Side-chain substitutions in a nanobody modelled against an enterococcal biotin carboxyl carrier protein

The target is the biotin carboxyl carrier protein subunit of Enterococcus acetyl-CoA carboxylase: MKNYEVTVDGQLYQVILKELTEEAAQNITKKSAVEKTNRMTHMTESAENMPIPAPMAGTILSICVRVGDSVKKGDTLCILEAMKMETPVVSPKDSTIFSINVSENQNVESNQLLMMM

The starting binder is a nanobody (VHH) of 122 residues: QVQLQESGGGSVQAGGSLTLSCAASGYIDALSMTGWFRQAPGKENEGVAAIYDNTDYATYADSVKGRFTISRDNAKDTVYLRMNSLKPEDTAIYYCASLQWDYRSGRWEKYWGQGTQVTVSS

Predicted complex (target, then binder):
Amino acid sequence: MKNYEVTVDGQLYQVILKELTEEAAQNITKKSAVEKTNRMTHMTESAENMPIPAPMAGTILSICVRVGDSVKKGDTLCILEAMKMETPVVSPKDSTIFSINVSENQNVESNQLLMMM
Amino acid sequence: QVQLQESGGGSVQAGGSLTLSCAASGYIDALSMTGWFRQAPGKENEGVAAIYDNTDYATYADSVKGRFTISRDNAKDTVYLRMNSLKPEDTAIYYCASLQWDYRSGRWEKYWGQGTQVTVSS
């Protein structure tokens, strides 16, 4: 019932087996895992990395988290400067940061991937 | 979806004060950021102030710091912009805008009000 649609527009990433099921990424993983396979499969839950896109175009002023950090809904993930104002990008849920896809001082466009959680 | 309605605009003399209101309906999530933007005649839009609903973080453009204060009333889903010490340069149409996280699409959605005129005469 918890179907996580790990849809990062146009991005391929592993939807984890820690999830209760090892599916989503399995499709892709099966192709490349021509060898292995169900490795993490059974201890895995339906884990889904959720993409956090930029709310608007701007420049990343600072990144407030690191990979592996636990965050709560509402915590600031990074500060984006847009239209002469600093705008915090906050976490939409309690989660753990799995990857950070931008750097400080990087220009980003609206909906550009900032990080995965 | 979310609809924003601005109110409180009008005409004042320089040095005067006004308070703008932005009432939201169709609320989706408390993680919205609501802000004010303005466009003076012949000029491009510029940000004025913004506030996040679930934090006390507020940010201001340099041109209004110390004179304007943004606040919110979560019980009414309303954001206020108190404008003090108004100058003729503050004359503009003021727009309320909101960014809402849409869990279904995994994206930010932007909503704009229709604008309210503020005129400051010397």

Residues are numbered sequentially along each chain, without an antibody numbering scheme. All structures and binding outcomes described here come from computation, and none has been measured.

The site on the target includes two strand segments, Met50 to Ala54 and Met85 to Val90, together with loop residues including Pro55, Met56, Lys73, Gly74, Met83, Lys84, Pro92 and Asn111. Much of it is nonpolar and rich in proline and methionine. The binder's CDR3 lies over the first segment, CDR2 lies along the second, and CDR1 reaches toward target Lys73 and Pro92. Each mutant is made from, and compared with, the best design so far, called the baseline.

1. Should N54P, L99K and Y103E be made together, recognition of the target is predicted to deteriorate. In the baseline, binder Asn54 in CDR2 only grazes target Gly74. In CDR3, Leu99 rests against target Pro55 and Met56, while Tyr103 lies against target Pro92 and hydrogen bonds to its backbone. The mutant cannot be placed on the target with confidence, so its contacts are unknown. Charges beside nonpolar surface and a proline constraining the loop are all plausible liabilities, but their effects cannot be separated. The starting design remains the baseline.

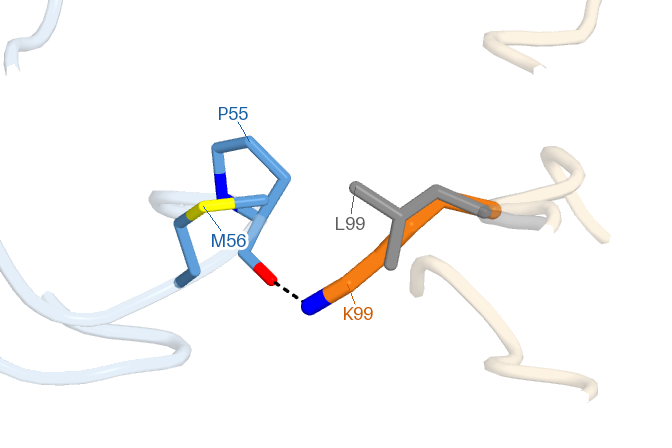
The L99K substitution beside target Pro55 and Met56, with the old side chain in gray, the new one in orange and target residues in blue. These views use one predicted model apiece and draw its polar contacts as dashes; the text counts only contacts that most of the models share.

2. If W108P is introduced into the binder, binding is predicted to weaken greatly. Trp108 in CDR3 hydrogen bonds to the backbone of target Pro53 and lies against target Pro53, Pro55 and Val89. With proline in its place, no reliable binding arrangement emerges. Proline has neither the broad aromatic face nor a hydrogen bond donor, and it may also distort the loop. The substitution is dropped.

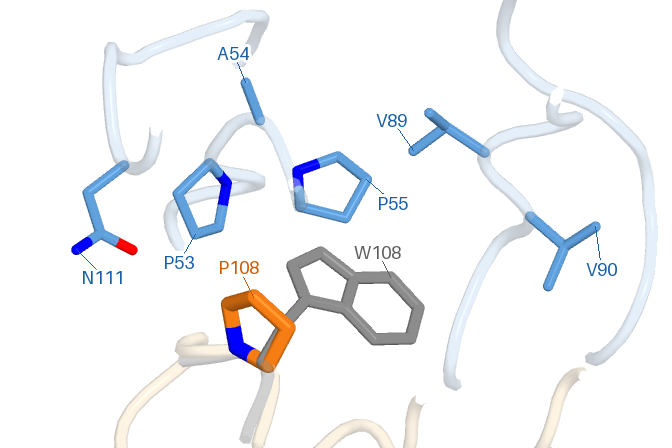
The W108P substitution, shown with target Pro53, Pro55, Val89 and Asn111.

3. The predicted effect of N54S on binding is about neutral. Binder Asn54 has only a glancing contact with target Gly74, and the smaller serine makes no lasting contact at all. Elsewhere, binder Thr59 gains a hydrogen bond to the backbone of target Glu86, and binder Leu99 loses touch with target Met56. The asparagine appears to contribute little, so shortening it costs little. The baseline is unchanged.

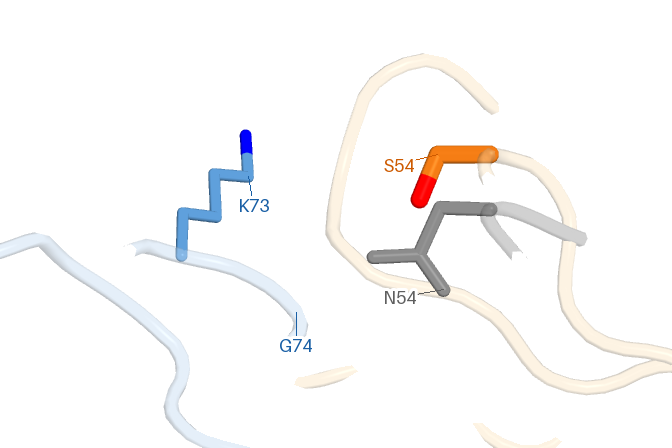
The N54S substitution near target Lys73 and Gly74.

4. The Y103S mutant is predicted to bind the target about as well as the baseline. Serine gives up both the ring contact with target Pro92 and the hydrogen bond to its backbone, and it finds no stable partner in their place. Binder Leu99 again loses target Met56. The tolerance of these losses suggests that Tyr103 carries little of the interface, despite its apparently favorable contacts. The baseline keeps the tyrosine.

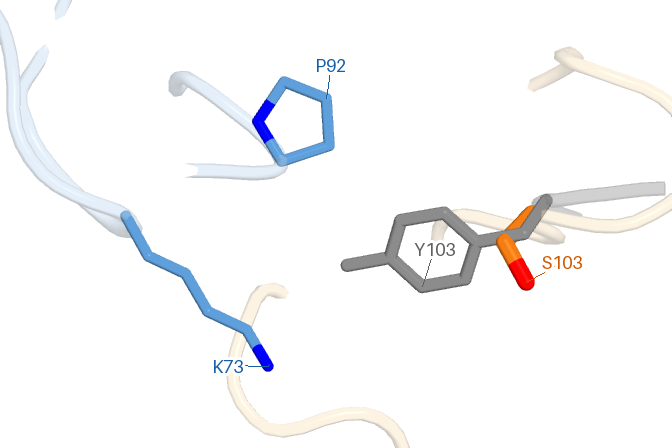
The Y103S substitution near target Lys73 and Pro92.

5. According to the structural model, W101Y increases binding to the target. Trp101 in CDR3 covers target Met50, Ile52, Pro53 and Pro92. Tyrosine keeps these contacts except for Ile52 and adds a hydrogen bond to the backbone of target Pro51. Other binder residues adjust as well: Thr59 hydrogen bonds to the backbone of target Glu86, Arg107 meets target Asn111, the Trp108 backbone hydrogen bonds to that same asparagine, and Leu99 loses target Met56. The likely advantage is a ring that still covers nonpolar surface while its hydroxyl reaches the strand backbone, perhaps seating CDR3 better. This mutant becomes the baseline.

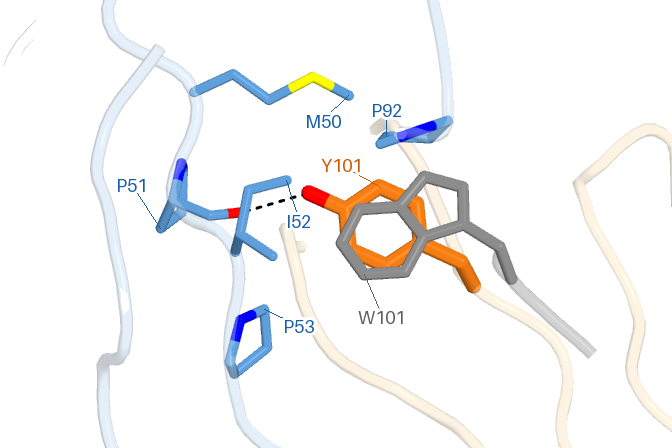
The W101Y substitution, shown with target Met50, Pro51, Ile52, Pro53 and Pro92.

6. Relative to the new baseline, Y52L is predicted to bind worse. Binder Tyr52 in CDR2 touches target Val90 and hydrogen bonds to the backbone of target Pro88. Leucine preserves the Val90 contact, but its side chain cannot form a hydrogen bond. Nonpolar contact alone therefore seems insufficient here, although the loss of the flat ring may also matter. Tyr52 stays in the baseline.

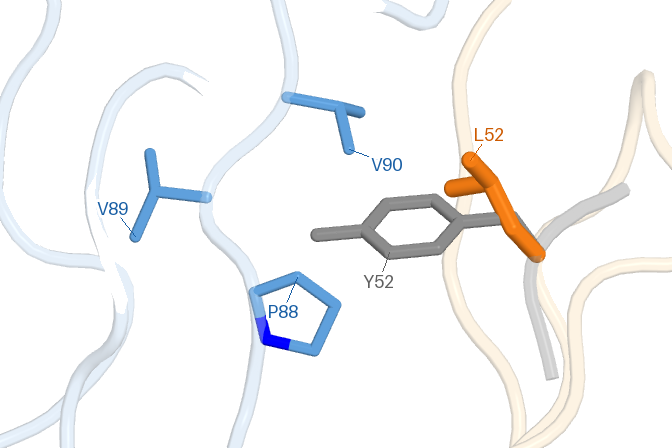
The Y52L substitution beside target Pro88, Val89 and Val90.

7. Should W108F be made, recognition of the target is expected to deteriorate. Phenylalanine still lies against target Pro53 and Pro55, also touches target Ala54, and keeps the hydrogen bond from its own backbone to target Asn111. It lacks the indole NH, however, and the hydrogen bond to the backbone of target Pro53 disappears. Binder Thr59 also loses its contact with target Met85. The smaller ring and the missing donor probably account for the decline, and the substitution is not retained.

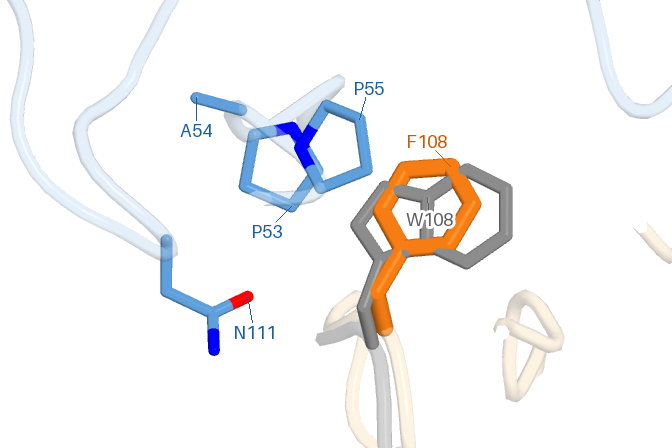
The W108F substitution, shown with target Pro53, Ala54, Pro55 and Asn111.

8. If N54V is introduced, binding to the target is predicted to improve. In this baseline, binder Asn54 just brushes target Lys73, whereas valine settles against it. A lysine side chain is largely hydrocarbon below its charged tip, and a compact, branched residue can make use of that surface. This reading also fits the neutral result with serine, which makes no lasting contact. The mutant, carrying W101Y and N54V, becomes the baseline.

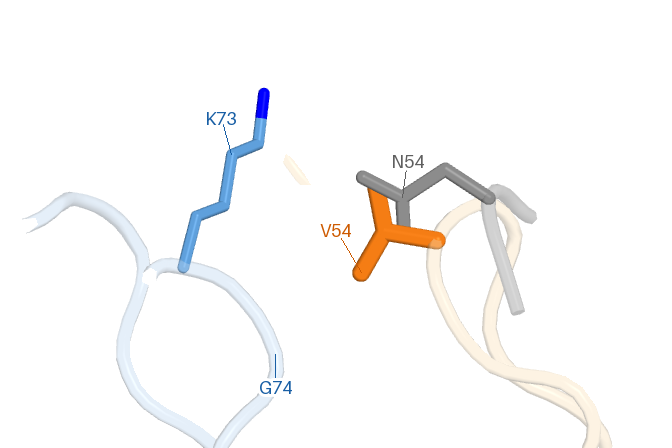
The N54V substitution near target Lys73 and Gly74.

9. The computed effect of Y52W on binding is negative. Like the tyrosine it replaces, tryptophan hydrogen bonds to the backbone of target Pro88 and lies against target Pro88 and Val90. The contacts are the same and do not explain the decline. The baseline keeps Tyr52.

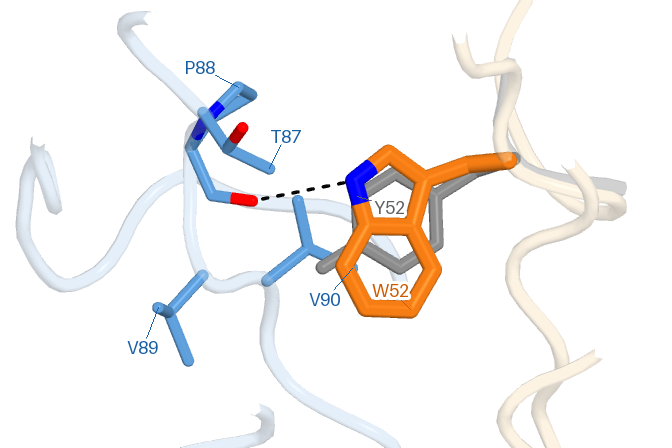
The Y52W substitution beside target Thr87, Pro88, Val89 and Val90.

10. The W108F mutant, now made in the baseline containing Val54, is predicted to bind far worse. The local changes repeat those of mutant 7: phenylalanine touches target Pro53, Ala54 and Pro55 and keeps the backbone link to target Asn111, but loses the hydrogen bond to target Pro53. No loss at binder Thr59 accompanies it this time, which points to position 108 itself as the cause. The contacts do not show why the penalty is larger. Trp108 is kept.

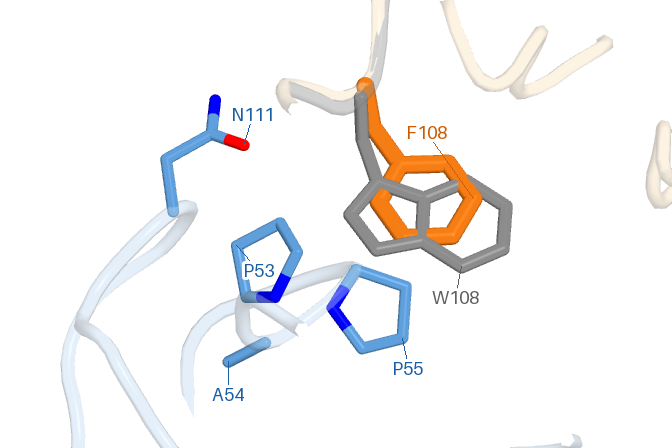
The W108F substitution in the Val54 background, with target Pro53, Ala54, Pro55 and Asn111.

11. According to the structural model, W108H greatly decreases binding. Histidine maintains contact with target Pro53 and Pro55 and the backbone link to target Asn111. Its ring hydrogen bonds to the backbone of target Ala54 instead of Pro53. A donor on a small, polar ring thus appears to be no substitute for the indole. Taken with the proline and phenylalanine mutants, this suggests that the position depends on tryptophan's combination of size and donor placement. The baseline is unchanged.

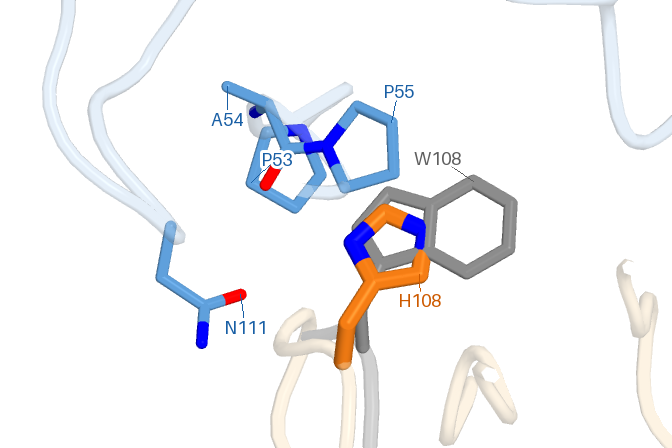
The W108H substitution, shown with target Pro53, Ala54, Pro55 and Asn111.

12. Compared with the baseline, L99F is predicted to bind better. Binder Leu99 now touches only target Pro55, while phenylalanine reaches both Pro55 and Met56, restoring a contact present in the starting design. Aromatic rings pair well with proline rings and methionine side chains, and the larger residue probably spans this nonpolar patch more securely. L99F joins W101Y and N54V in the baseline.

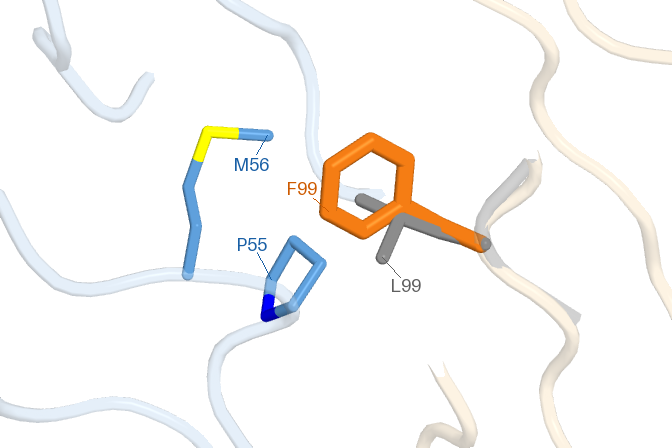
The L99F substitution beside target Pro55 and Met56.

13. Should L31Y, Y52W and Y57L be made together, recognition of the target is predicted to improve. Binder Leu31 in CDR1 touches target Val90 and Pro92. Tyrosine keeps both, extends to target Met50 and Ile52, and hydrogen bonds to the backbone of Val90. In CDR2, Trp52 preserves the old tyrosine's hydrogen bond and contacts at target Pro88 and Val90 and adds Val89, while Leu57 touches Pro88 as Tyr57 did. Binder Tyr101 loses target Pro92, and binder Trp108 loses target Ala54.

The contacts change most at position 31, but the gain belongs to the combination. Y52W alone is predicted to be unfavorable in mutant 9, so it may either suit its new neighbors or be a cost that they outweigh. All three substitutions enter the baseline.

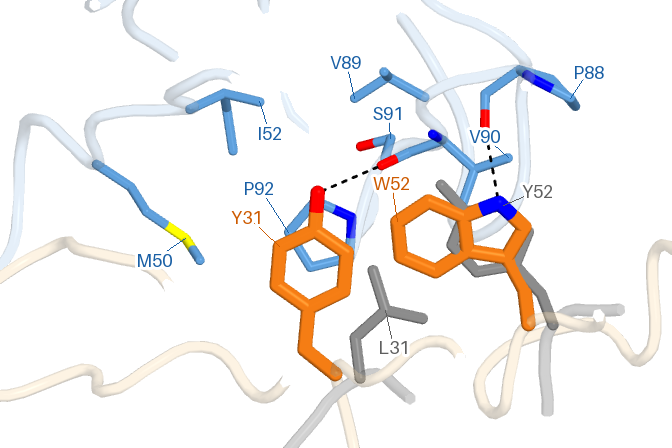
The L31Y and Y52W substitutions, shown with target Met50, Ile52, Pro88, Val89, Val90 and Pro92.

14. If V54T is introduced, binding is expected to stay about the same. Threonine rests against target Lys73 just as valine does. The two residues have nearly the same branched shape, and one exchanges a methyl group for a hydroxyl. Together with the asparagine and serine results, this suggests that shape matters more at binder position 54 than a strictly nonpolar character. The baseline keeps valine.

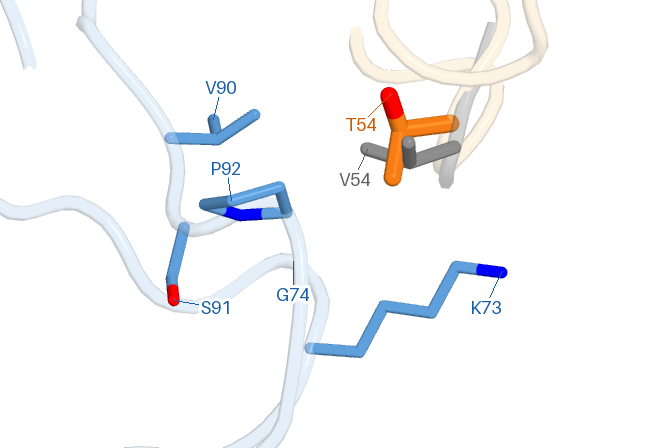
The V54T substitution, shown with target Lys73, Gly74, Val90 and Pro92.

15. The predicted effect of Y31F on binding is negative. Removing the hydroxyl eliminates the hydrogen bond to the backbone of target Val90, and the ring also loses contact with target Met50, Ile52 and Val90. Phenylalanine instead lies against target Lys73 and Pro92. The hydroxyl therefore appears to hold the ring where it can bridge the two strand segments. Tyr31 is kept.

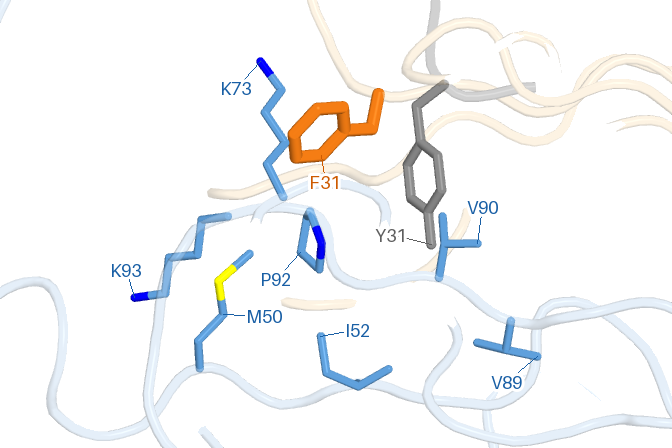
The Y31F substitution, shown with target Met50, Ile52, Lys73, Val90 and Pro92.

16. The Y103H mutant is predicted to bind about as well as the baseline. Binder Tyr103 now lies against target Met50, and histidine only skims that residue. As with serine in mutant 4, reducing the contact has little effect, which suggests a peripheral role for this position. The baseline is unchanged.

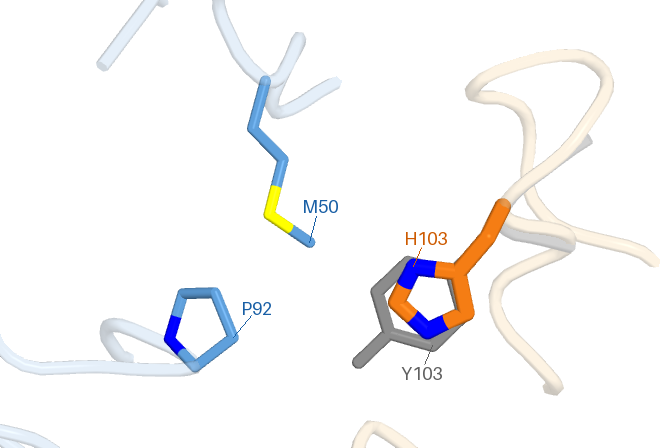
The Y103H substitution near target Met50 and Pro92.

17. According to the structural model, Y31N greatly decreases binding. Asparagine touches target Pro92 and hydrogen bonds to its backbone, but loses the contacts with target Met50, Ile52 and Val90, including the Val90 hydrogen bond. A short polar residue apparently cannot replace the ring's nonpolar coverage, even when it finds a hydrogen bond of its own. With mutant 15, this indicates that both ring and hydroxyl contribute. The substitution is dropped.

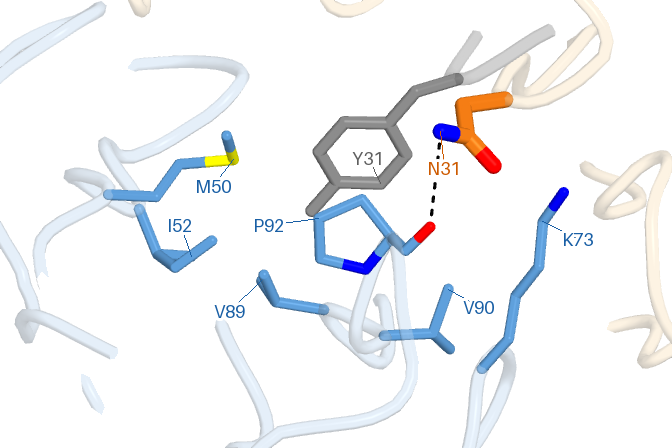
The Y31N substitution, shown with target Met50, Ile52, Lys73, Val90 and Pro92.

The best design overall is mutant 13, which carries L31Y, Y52W, N54V, Y57L, L99F and W101Y. Its interface is modelled with confidence, and it is predicted to bind far better than the starting design.

Its sequence is: QVQLQESGGGSVQAGGSLTLSCAASGYIDAYSMTGWFRQAPGKENEGVAAIWDVTDLATYADSVKGRFTISRDNAKDTVYLRMNSLKPEDTAIYYCASFQYDYRSGRWEKYWGQGTQVTVSS

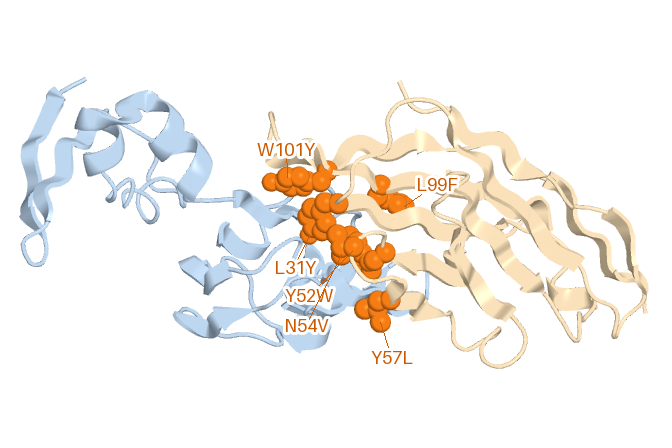
The whole final complex, with the target in pale blue, the binder in pale orange and the side chains that differ from the start as orange spheres.

For this target, the predictions favor aromatic side chains that cover nonpolar surface while hydrogen bonding to exposed backbone. The clearest cases are binder Trp108 at target Pro53, binder Tyr31 at target Val90 and binder Tyr101 at target Pro51. Binder position 52 likewise favors an aromatic donor at target Pro88, with tryptophan supported only in the company of Tyr31 and Leu57. Phenylalanine suits binder position 99 over target Pro55 and Met56, and a small branched residue, valine or threonine, suits position 54 against target Lys73. Position 103 tolerates serine or histidine. Binder Met33, Phe37, Gly47 and Thr59 contact the target between Met83 and Pro88, but their preferences are untested.

The predictions disfavor replacing Trp108, removing the hydroxyl or ring of Tyr31, placing leucine at position 52, and combining Pro54 with charged residues at 99 and 103. A new hydrogen bond from a smaller side chain, as with His108 or Asn31, is not predicted to compensate for the loss of a large, well-placed ring.